The binder covers an exposed stretch of β-sheet, and the helical surface beside it, on an Lrp/AsnC family transcriptional regulator from an unclassified Chryseobacterium. The sequence used may represent just one domain of the protein.

Target: MTVFAQIQLKEHQQKALLSFMNEASKISEVMECYHMTGAFDILLKVCVKDMEEYTAVISNKLSNLPFVGTIQSVFVLTEAKRELGYDIQ

Starting antibody Fv: VH: QVQLVQSGAEVKKPGSSVKVSCKASGGDFSYYETGWVRQAPGQGLEWVGSVIQAYDMINYARKFQGRVTITADKSSNIAYMELTSLRFEDTAVYYCARISNFVEIDDNNTHLHLKVVWGQGTTVTVSS VL: QSALTQPPSASGSPGQSVTISCTGTYNDIGNHNYVSWYQQHAGKVPKLMIFEVSKRPSGVPDRFSGSKSGNTASLTVSGLQAEDEADYYCSSYVYTYNRLVFGGGTKLTVL

The predicted pose of the binder on its target:
Amino acid sequence: MTVFAQIQLKEHQQKALLSFMNEASKISEVMECYHMTGAFDILLKVCVKDMEEYTAVISNKLSNLPFVGTIQSVFVLTEAKRELGYDIQ
Amino acid sequence: QVQLVQSGAEVKKPGSSVKVSCKASGGDFSYYETGWVRQAPGQGLEWVGSVIQAYDMINYARKFQGRVTITADKSSNIAYMELTSLRFEDTAVYYCARISNFVEIDDNNTHLHLKVVWGQGTTVTVSS
Amino acid sequence: QSALTQPPSASGSPGQSVTISCTGTYNDIGNHNYVSWYQQHAGKVPKLMIFEVSKRPSGVPDRFSGSKSGNTASLTVSGLQAEDEADYYCSSYVYTYNRLVFGGGTKLTVL
């Protein structure tokens, strides 16, 4: 299961951003970490087995990241062929 | 607080198309799921489809595939549903929705919250 | 066809309790709390009565309660009143498919 975690930081200074991204990159379940412009600050691509594992990653790892504020989640089960955007069996 | 305001009622002929708009006040649709639900007269609620435009994630109900296009412009506060080849049975009230999943962390507990914000509905009437 | 199964009708006398069921699959109901209930009076728009299985929005009387067990969610209306006569829809956001699904509705009659 892939989850896109959309993160607002509590502080928007470059120091807070770099501190967050450096620590997030050390998390084994975090496959990709991007600085965003616009609606939120950071996009994480998180790979987990199921919802139980995702909530554990949040509680034990993401919640400990410096300046973490709000987290919004988008759930994706399979990315077999992303460019076509159709149902996956 | 985000509010969704939809375009006005429409009367259409069979075989034509309709494009309903949904404007977010106090927010946008960029990285949110934009859904559309309809209710025909005397019928239940029916999911039409949804998109997360920022991720090219598109999910239309099989019944509407090929006739519906749902968009949410990344840089605007407006979402659209276009339904083509209209039939008499497409007469319904059409609702837009903005769907989000928020995480709340209370010390040692993690809570996942679903928030759905609804528009007021748009009546589409298909008649001769 | 509805993704969630509700009885087509339910009834009770004033002051009684009525429970409406909503059954789906493990992915529809069992593995998450994204379950809601809507009340719709004839000719009106649906009104949210319950969200997150059992939570009430501000302004909804506490005689409306929700629960779930396994793959079945339930709406209970206690102290039944005449104005409770309406159609009731359950809804679930099925996160494994990014779909908002609905029950077929239950017509509640107050006798």

All structures here, and all gains and losses in binding, come from computation rather than experiment. Numbering runs sequentially along each chain, not by an antibody scheme. Binder residues carry HC or LC for the heavy or light chain, and residues without a prefix belong to the target.

At the outset, CDR-H3 lies along an edge strand, with HC Asn101 and HC Val103 hydrogen bonding backbone to backbone with Ser73 and Ile71. The rest of the loop reaches the helical surface from Met51 to Ser63. HC Tyr31 and HC Tyr55 meet the sheet around Gln6, while LC Tyr95 and LC Asn98 sit by Phe75. Each step is made on the working design, the best so far, and judged against it.

The first step combines HC p.Tyr31Ser with HC p.Asn101Ser and is predicted to impair binding severely. In the starting model, HC Tyr31 of CDR-H1 rests against Gln6, Met36 and Phe40 and makes a backbone hydrogen bond to Gln6, while HC Asn101 lies on Ser73 and Phe75. The variant cannot be placed reliably on the target. Serine offers less packing surface at both sites, but either replacement could be responsible.

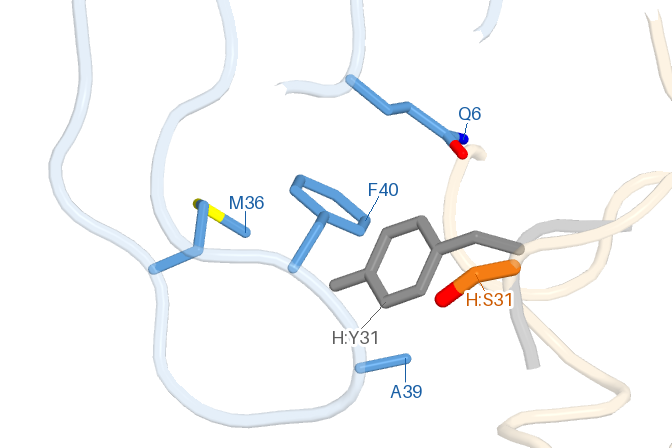
HC p.Tyr31Ser near Gln6, Met36, Ala39 and Phe40, with the old side chain in gray, the new one in orange and target residues in blue. Here and below, any dashes link polar atoms that lie close in one sampled model; some don't hold up in repeat predictions, and the text doesn't count them.

Pairing HC p.Tyr31Leu with HC p.Asp56Thr also underperforms badly in silico, again leaving no trustworthy model of the complex. HC Asp56, in CDR-H2, has no stable contact to lose, so suspicion falls on HC position 31. Leucine is hydrophobic but may be a poor substitute for a flat ring beside Phe40, although an indirect effect of the other replacement remains possible.

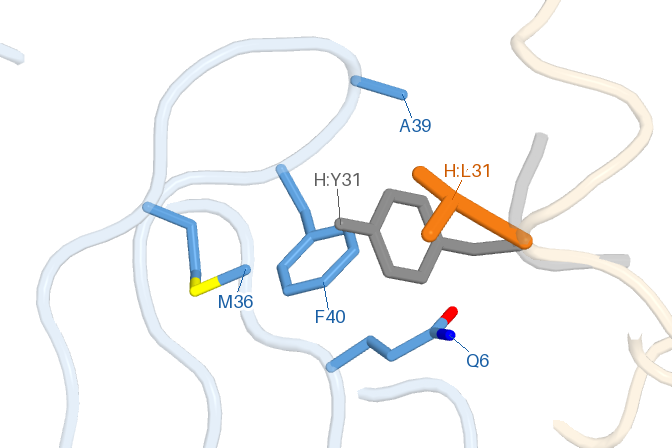
HC p.Tyr31Leu with Gln6, Met36, Ala39 and Phe40.

Next come HC p.Val103Thr and LC p.Tyr97His, which together are predicted to improve binding. Threonine keeps the backbone bond to Ile71 but gives up valine's packing against Ile58 and Ile71. Further along the loop, HC Ile105 gains contact with Val68 and a backbone bond to Gly69, and HC Asp106 reaches Lys10. LC position 97, in CDR-L3, makes no lasting contact with either side chain. Threonine keeps the β-branching that suits a strand and may let the loop pair further along the edge, though its effect is not isolated. Both replacements enter the working design.

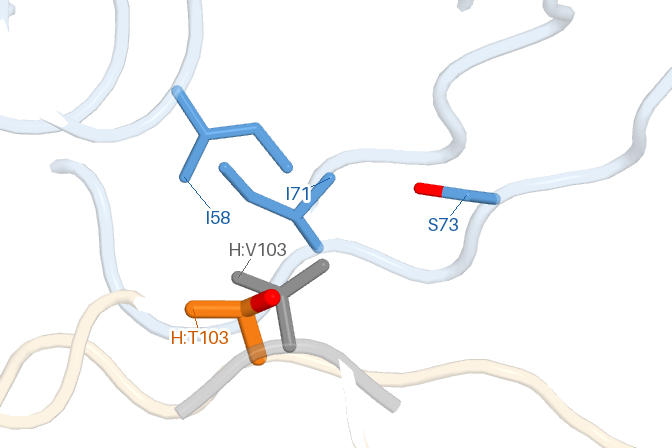
HC p.Val103Thr alongside Ile58, Ile71 and Ser73.

On its own, HC p.Asp106Gly leaves predicted binding essentially unchanged. Glycine removes the packing and salt bridge with Lys10, while HC Tyr31 picks up a backbone hydrogen bond to Gln72 and HC Ile105 touches Ile71. Either these compensate, or the ion pair is worth little, as is common where water competes for the charges. The aspartate stays.

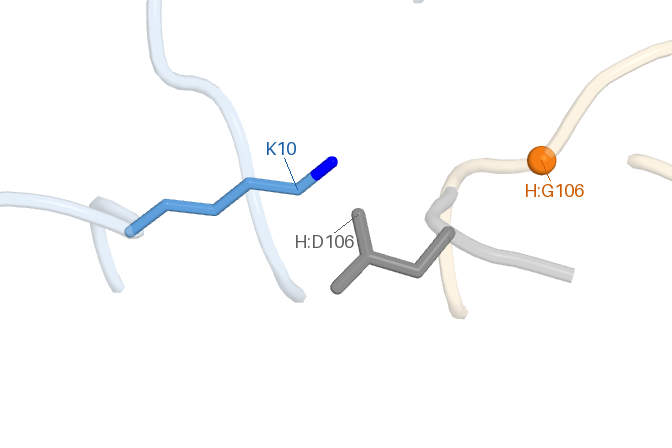
HC p.Asp106Gly and Lys10.

With HC p.Thr103Tyr, the design underperforms in silico. The ring reaches Ile58 and the backbone bond to Ile71 survives, but the binder shifts on the target. HC Asn101 loses its packing on Ser73, and HC Asp106 parts from Lys10. The likely reading is that a large side chain fits here only by displacing the loop, so threonine is retained.

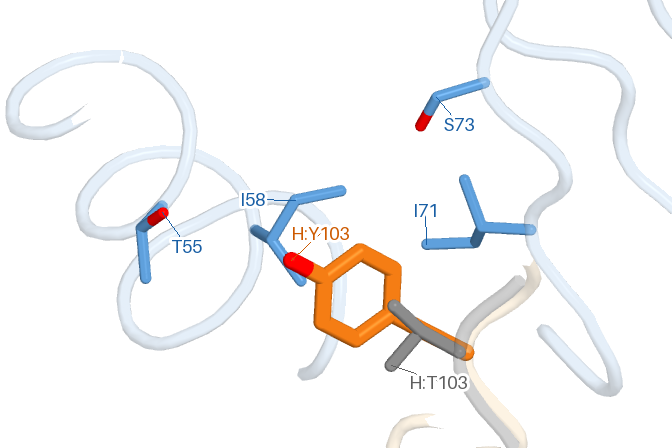
HC p.Thr103Tyr among Thr55, Ile58, Ile71 and Ser73.

The combination of HC p.Asn59Ser and HC p.Thr103Ile is predicted to impair binding sharply. HC position 59, in CDR-H2, has no persistent contact before or after. Isoleucine restores the packing on Ile58 and Ile71 seen with valine, yet the bond from HC Ile105 to Gly69 disappears, along with the Lys10 salt bridge. Local hydrophobic contact may come at the expense of strand pairing, though the serine could share the blame. Neither is kept.

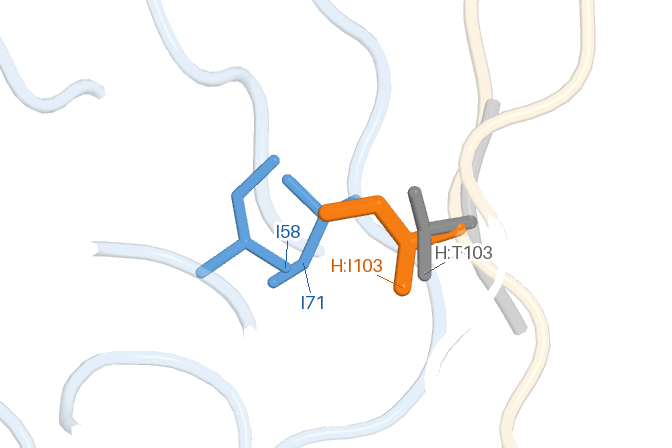
HC p.Thr103Ile against Ile58 and Ile71.

A step joining HC p.Tyr31Lys, HC p.Ser100Glu and HC p.Asp106Val underperforms by a wide margin in silico. No dependable binding mode emerges. The variant trades the ring beside Met36 and Phe40 for a flexible cation, puts a carboxylate where serine grazed Gln72, and removes the partner of Lys10. Since the salt bridge was dispensable earlier, the new charges are the likelier culprits, and every variant lacking HC Tyr31 has fared poorly.

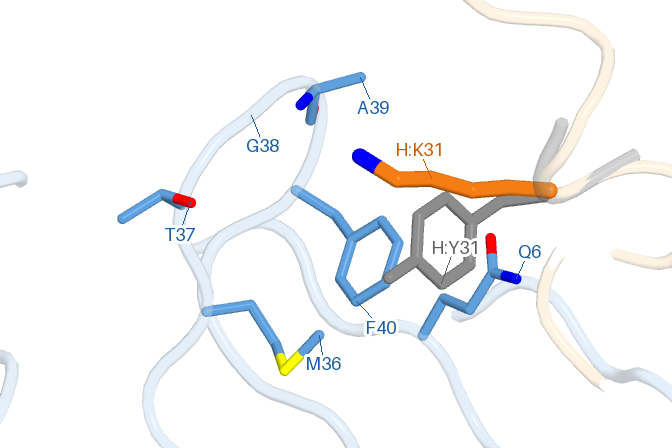
HC p.Tyr31Lys beside Gln6 and the segment from Met36 to Phe40.

The single replacement HC p.Asn101His outperforms the working design in silico and is carried forward. Histidine makes the same contacts as asparagine, bonding to the Ser73 backbone and lying against Ser73 and Phe75. Around it, HC Ile105 gains Ile71, HC Thr110 gains Ser63 and LC Asn98 settles onto Phe75. HC Tyr31 loses Met36, and the Lys10 salt bridge goes too. The imidazole plausibly fits against Phe75 better than an amide does, while staying polar enough for Ser73.

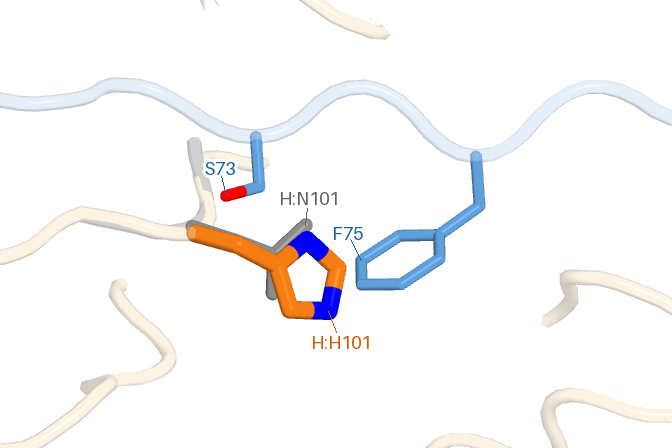
HC p.Asn101His next to Ser73 and Phe75.

Together, HC p.Phe102Tyr, HC p.Leu112Gly and LC p.Tyr95Trp are predicted to impair binding greatly. Tyrosine at HC position 102 makes firmer contact with Gln72, but glycine abandons the leucine's packing on Tyr54, Thr55 and Ile58. The tryptophan holds Met51 and gains Met1 while losing Phe75. HC Thr110 no longer packs on Ser59 or Ser63, and LC Asn98 slips off Phe75. A more flexible CDR-H3 and an oversized CDR-L3 ring are both credible causes, and the set is dropped.

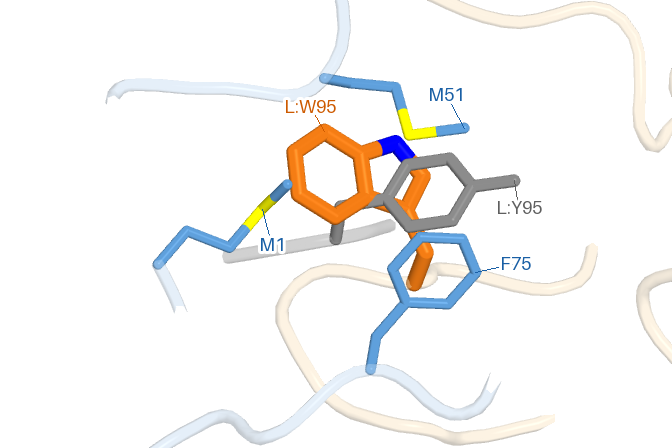
LC p.Tyr95Trp with Met1, Met51 and Phe75.

LC p.Asn31Asp, in CDR-L1, makes no appreciable difference in silico. The asparagine has no steady partner and the aspartate only brushes Met51, so the added charge seems to have little to act on in this setting. The working design is unchanged.

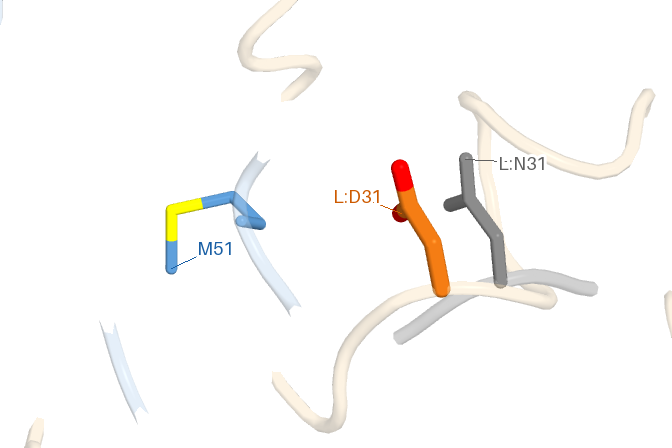
LC p.Asn31Asp near Met51.

Predicted binding also holds level with HC p.Ser100Asn. The longer side chain turns a glancing contact with Gln72 into real packing, and HC Tyr32 gains a hydrogen bond to the same glutamine. Such polar contacts may only repay the cost of displacing water. Serine remains.

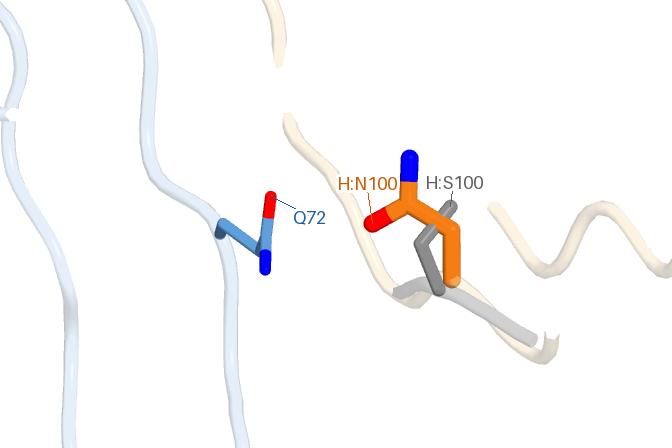
HC p.Ser100Asn and Gln72.

Introducing HC p.Thr103Phe is predicted to impair binding heavily. Like tyrosine, phenylalanine contacts Ile58 and preserves the backbone bond to Ile71. HC Phe102 gains packing on Gln72 and HC Leu112 on Met51, but HC Ile105 loses its bond to Gly69, and HC Thr110 loses both its hydrogen bond to Ser59 and its contact with Ser63. This isolated replacement supports the idea that bulk here unseats the rest of the loop, and it is rejected.

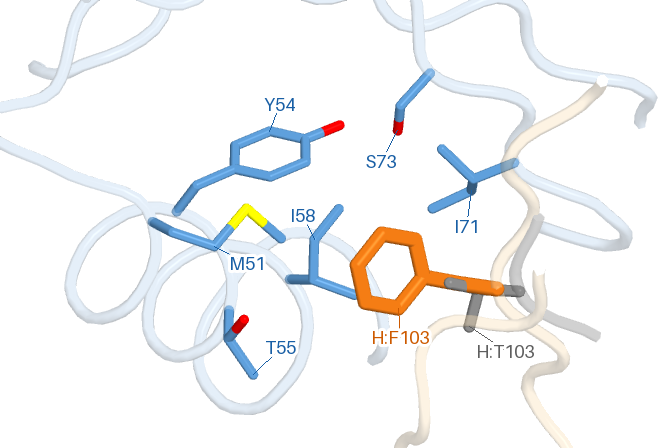
HC p.Thr103Phe surrounded by Met51, Tyr54, Thr55, Ile58, Ile71 and Ser73.

The trio of HC p.Phe102Ser, LC p.Asn31Asp and LC p.Asn98Ser is predicted to improve binding and becomes the working design. HC position 102 only skims Ile71 and Gln72, with or without its ring. LC Ser98 gives up asparagine's packing on Phe75 and Leu77, but keeps the hydrogen bond to the Phe75 backbone and adds one to that of Leu77. LC Asp31 now packs on Met51 and bonds to the backbone of Met51 and Glu52, and LC His32 comes against both residues. Some CDR-H3 contacts with Tyr54, Ile58 and Ser63 are lost.

A carboxylate is well suited to the free amide groups at the start of a helix, which may outweigh repulsion from nearby Asp50. Because the same aspartate was neutral alone, the smaller serines may be what lets the light chain move into place.

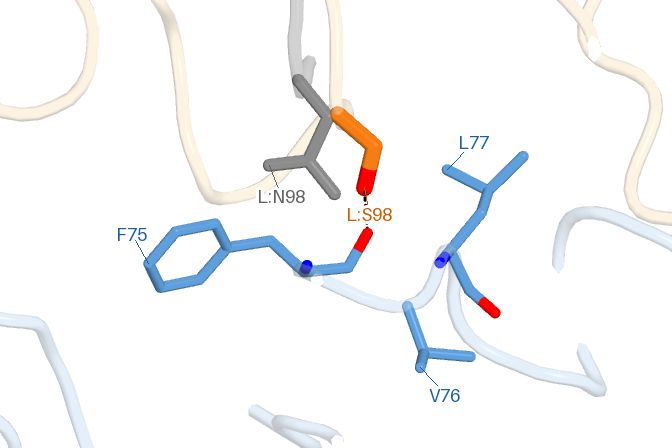
LC p.Asn98Ser along Phe75, Val76 and Leu77.

Applying HC p.Tyr32Glu, HC p.Leu112Gln and LC p.Asp31Val gives a design that underperforms in silico. Both heavy chain positions make only marginal contacts before and after. Valine still touches Met51 and removes the like charge near Asp50, but cannot hydrogen bond to the helix backbone. LC His32 loses Met51 and Glu52, and HC Thr110 its packing on Ser59. New contacts from LC Tyr26 to Glu52 and LC Tyr93 to Phe75 apparently do not compensate. This fits a useful role for the aspartate without proving it, and the step is discarded.

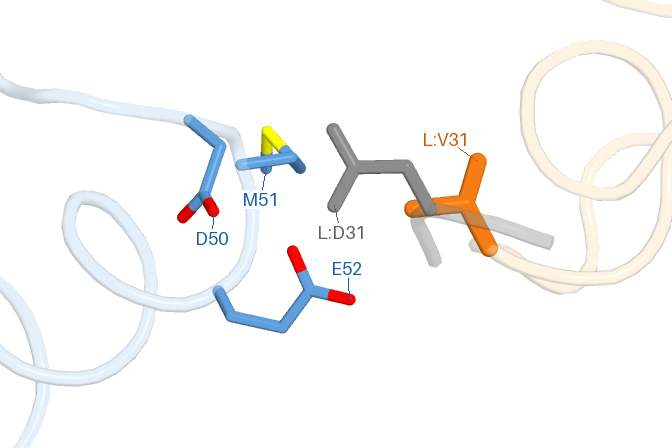
LC p.Asp31Val beside Asp50, Met51 and Glu52.

For HC p.Tyr55Phe with LC p.Tyr95Lys and LC p.Ser98Lys, the outcome is a large predicted impairment of binding, with no convincing placement on the target. HC Tyr55 of CDR-H2 lies on Phe4, Leu43 and Val74 and hydrogen bonds to Gln6, which phenylalanine's side chain cannot do. The lysines replace a ring against Met51 and Phe75 and a compact backbone partner, putting charge on a largely nonpolar patch. Any of these could be costly, and none is adopted.

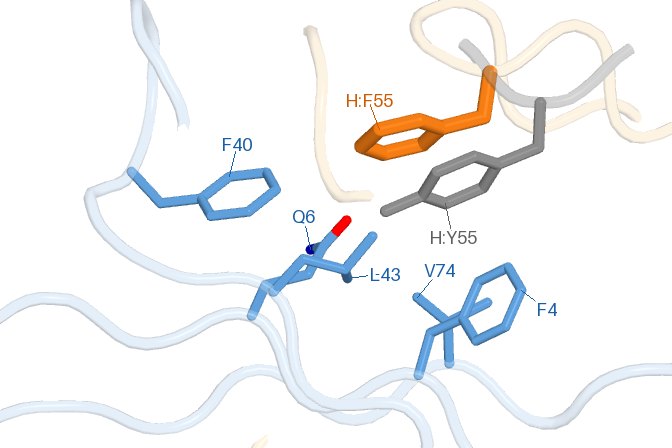
HC p.Tyr55Phe, with the variant laid onto the earlier design's pose, near Phe4, Gln6, Phe40, Leu43 and Val74.

Combining HC p.His101Asn, LC p.His32Gln and LC p.Ser98Asn is predicted to impair binding. HC Asn101 retains the histidine's contacts, so those alone do not explain the difference between the residues. LC Gln32 keeps Met51 but loses Glu52, and LC Asn98 regains packing on Phe75 and Leu77 while forfeiting the bond to the Leu77 backbone. The result agrees with the earlier preference for HC His101, though the light chain replacements may contribute. The working design stands.

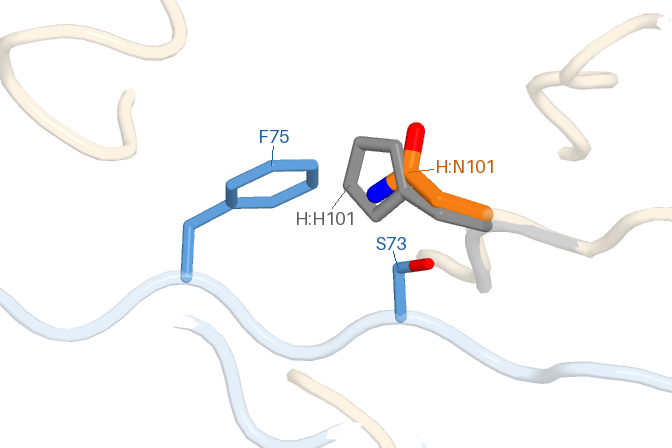
HC p.His101Asn at Ser73 and Phe75.

The best design overall therefore carries HC p.Asn101His, HC p.Phe102Ser, HC p.Val103Thr, LC p.Asn31Asp, LC p.Tyr97His and LC p.Asn98Ser. It far outperforms the starting antibody in silico, and its interface is modelled with confidence.

Final Fv: VH: QVQLVQSGAEVKKPGSSVKVSCKASGGDFSYYETGWVRQAPGQGLEWVGSVIQAYDMINYARKFQGRVTITADKSSNIAYMELTSLRFEDTAVYYCARISHSTEIDDNNTHLHLKVVWGQGTTVTVSS VL: QSALTQPPSASGSPGQSVTISCTGTYNDIGDHNYVSWYQQHAGKVPKLMIFEVSKRPSGVPDRFSGSKSGNTASLTVSGLQAEDEADYYCSSYVYTHSRLVFGGGTKLTVL

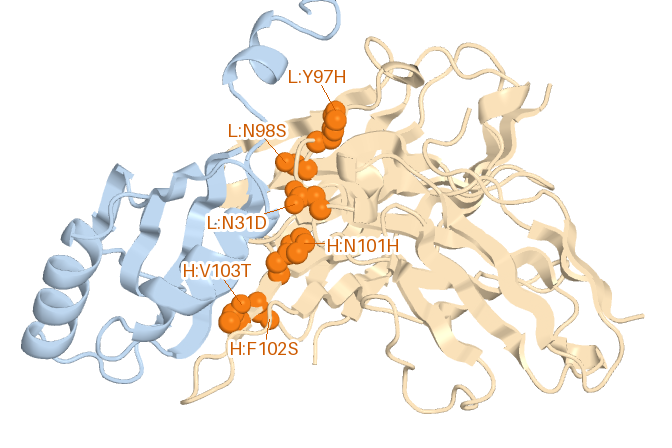
The whole final complex, with the target in pale blue, the binder in pale orange and side chains that differ from the start as orange spheres.

On this target, the predictions favor a CDR-H3 that pairs with the backbone of Gly69, Ile71 and Ser73. That means histidine at HC position 101 against Phe75, a small polar threonine at HC position 103, and HC Ile105 on Val68 and Ile71. They support keeping HC Tyr31 and HC Tyr55 on the hydrophobic patch around Gln6, and LC Tyr95 between Met51 and Phe75, although these were only ever replaced in combination. The light chain does best with short hydrogen-bonding side chains, LC Asp31 at the helix start and LC Ser98 at the backbone of Phe75 and Leu77, with LC His32 against Met51 and Glu52.

The models give little reward for the Lys10 salt bridge or extra contact with Gln72. They argue against bulky hydrophobic residues at HC position 103 and, less directly, against swapping the interface tyrosines for small, aliphatic or charged side chains.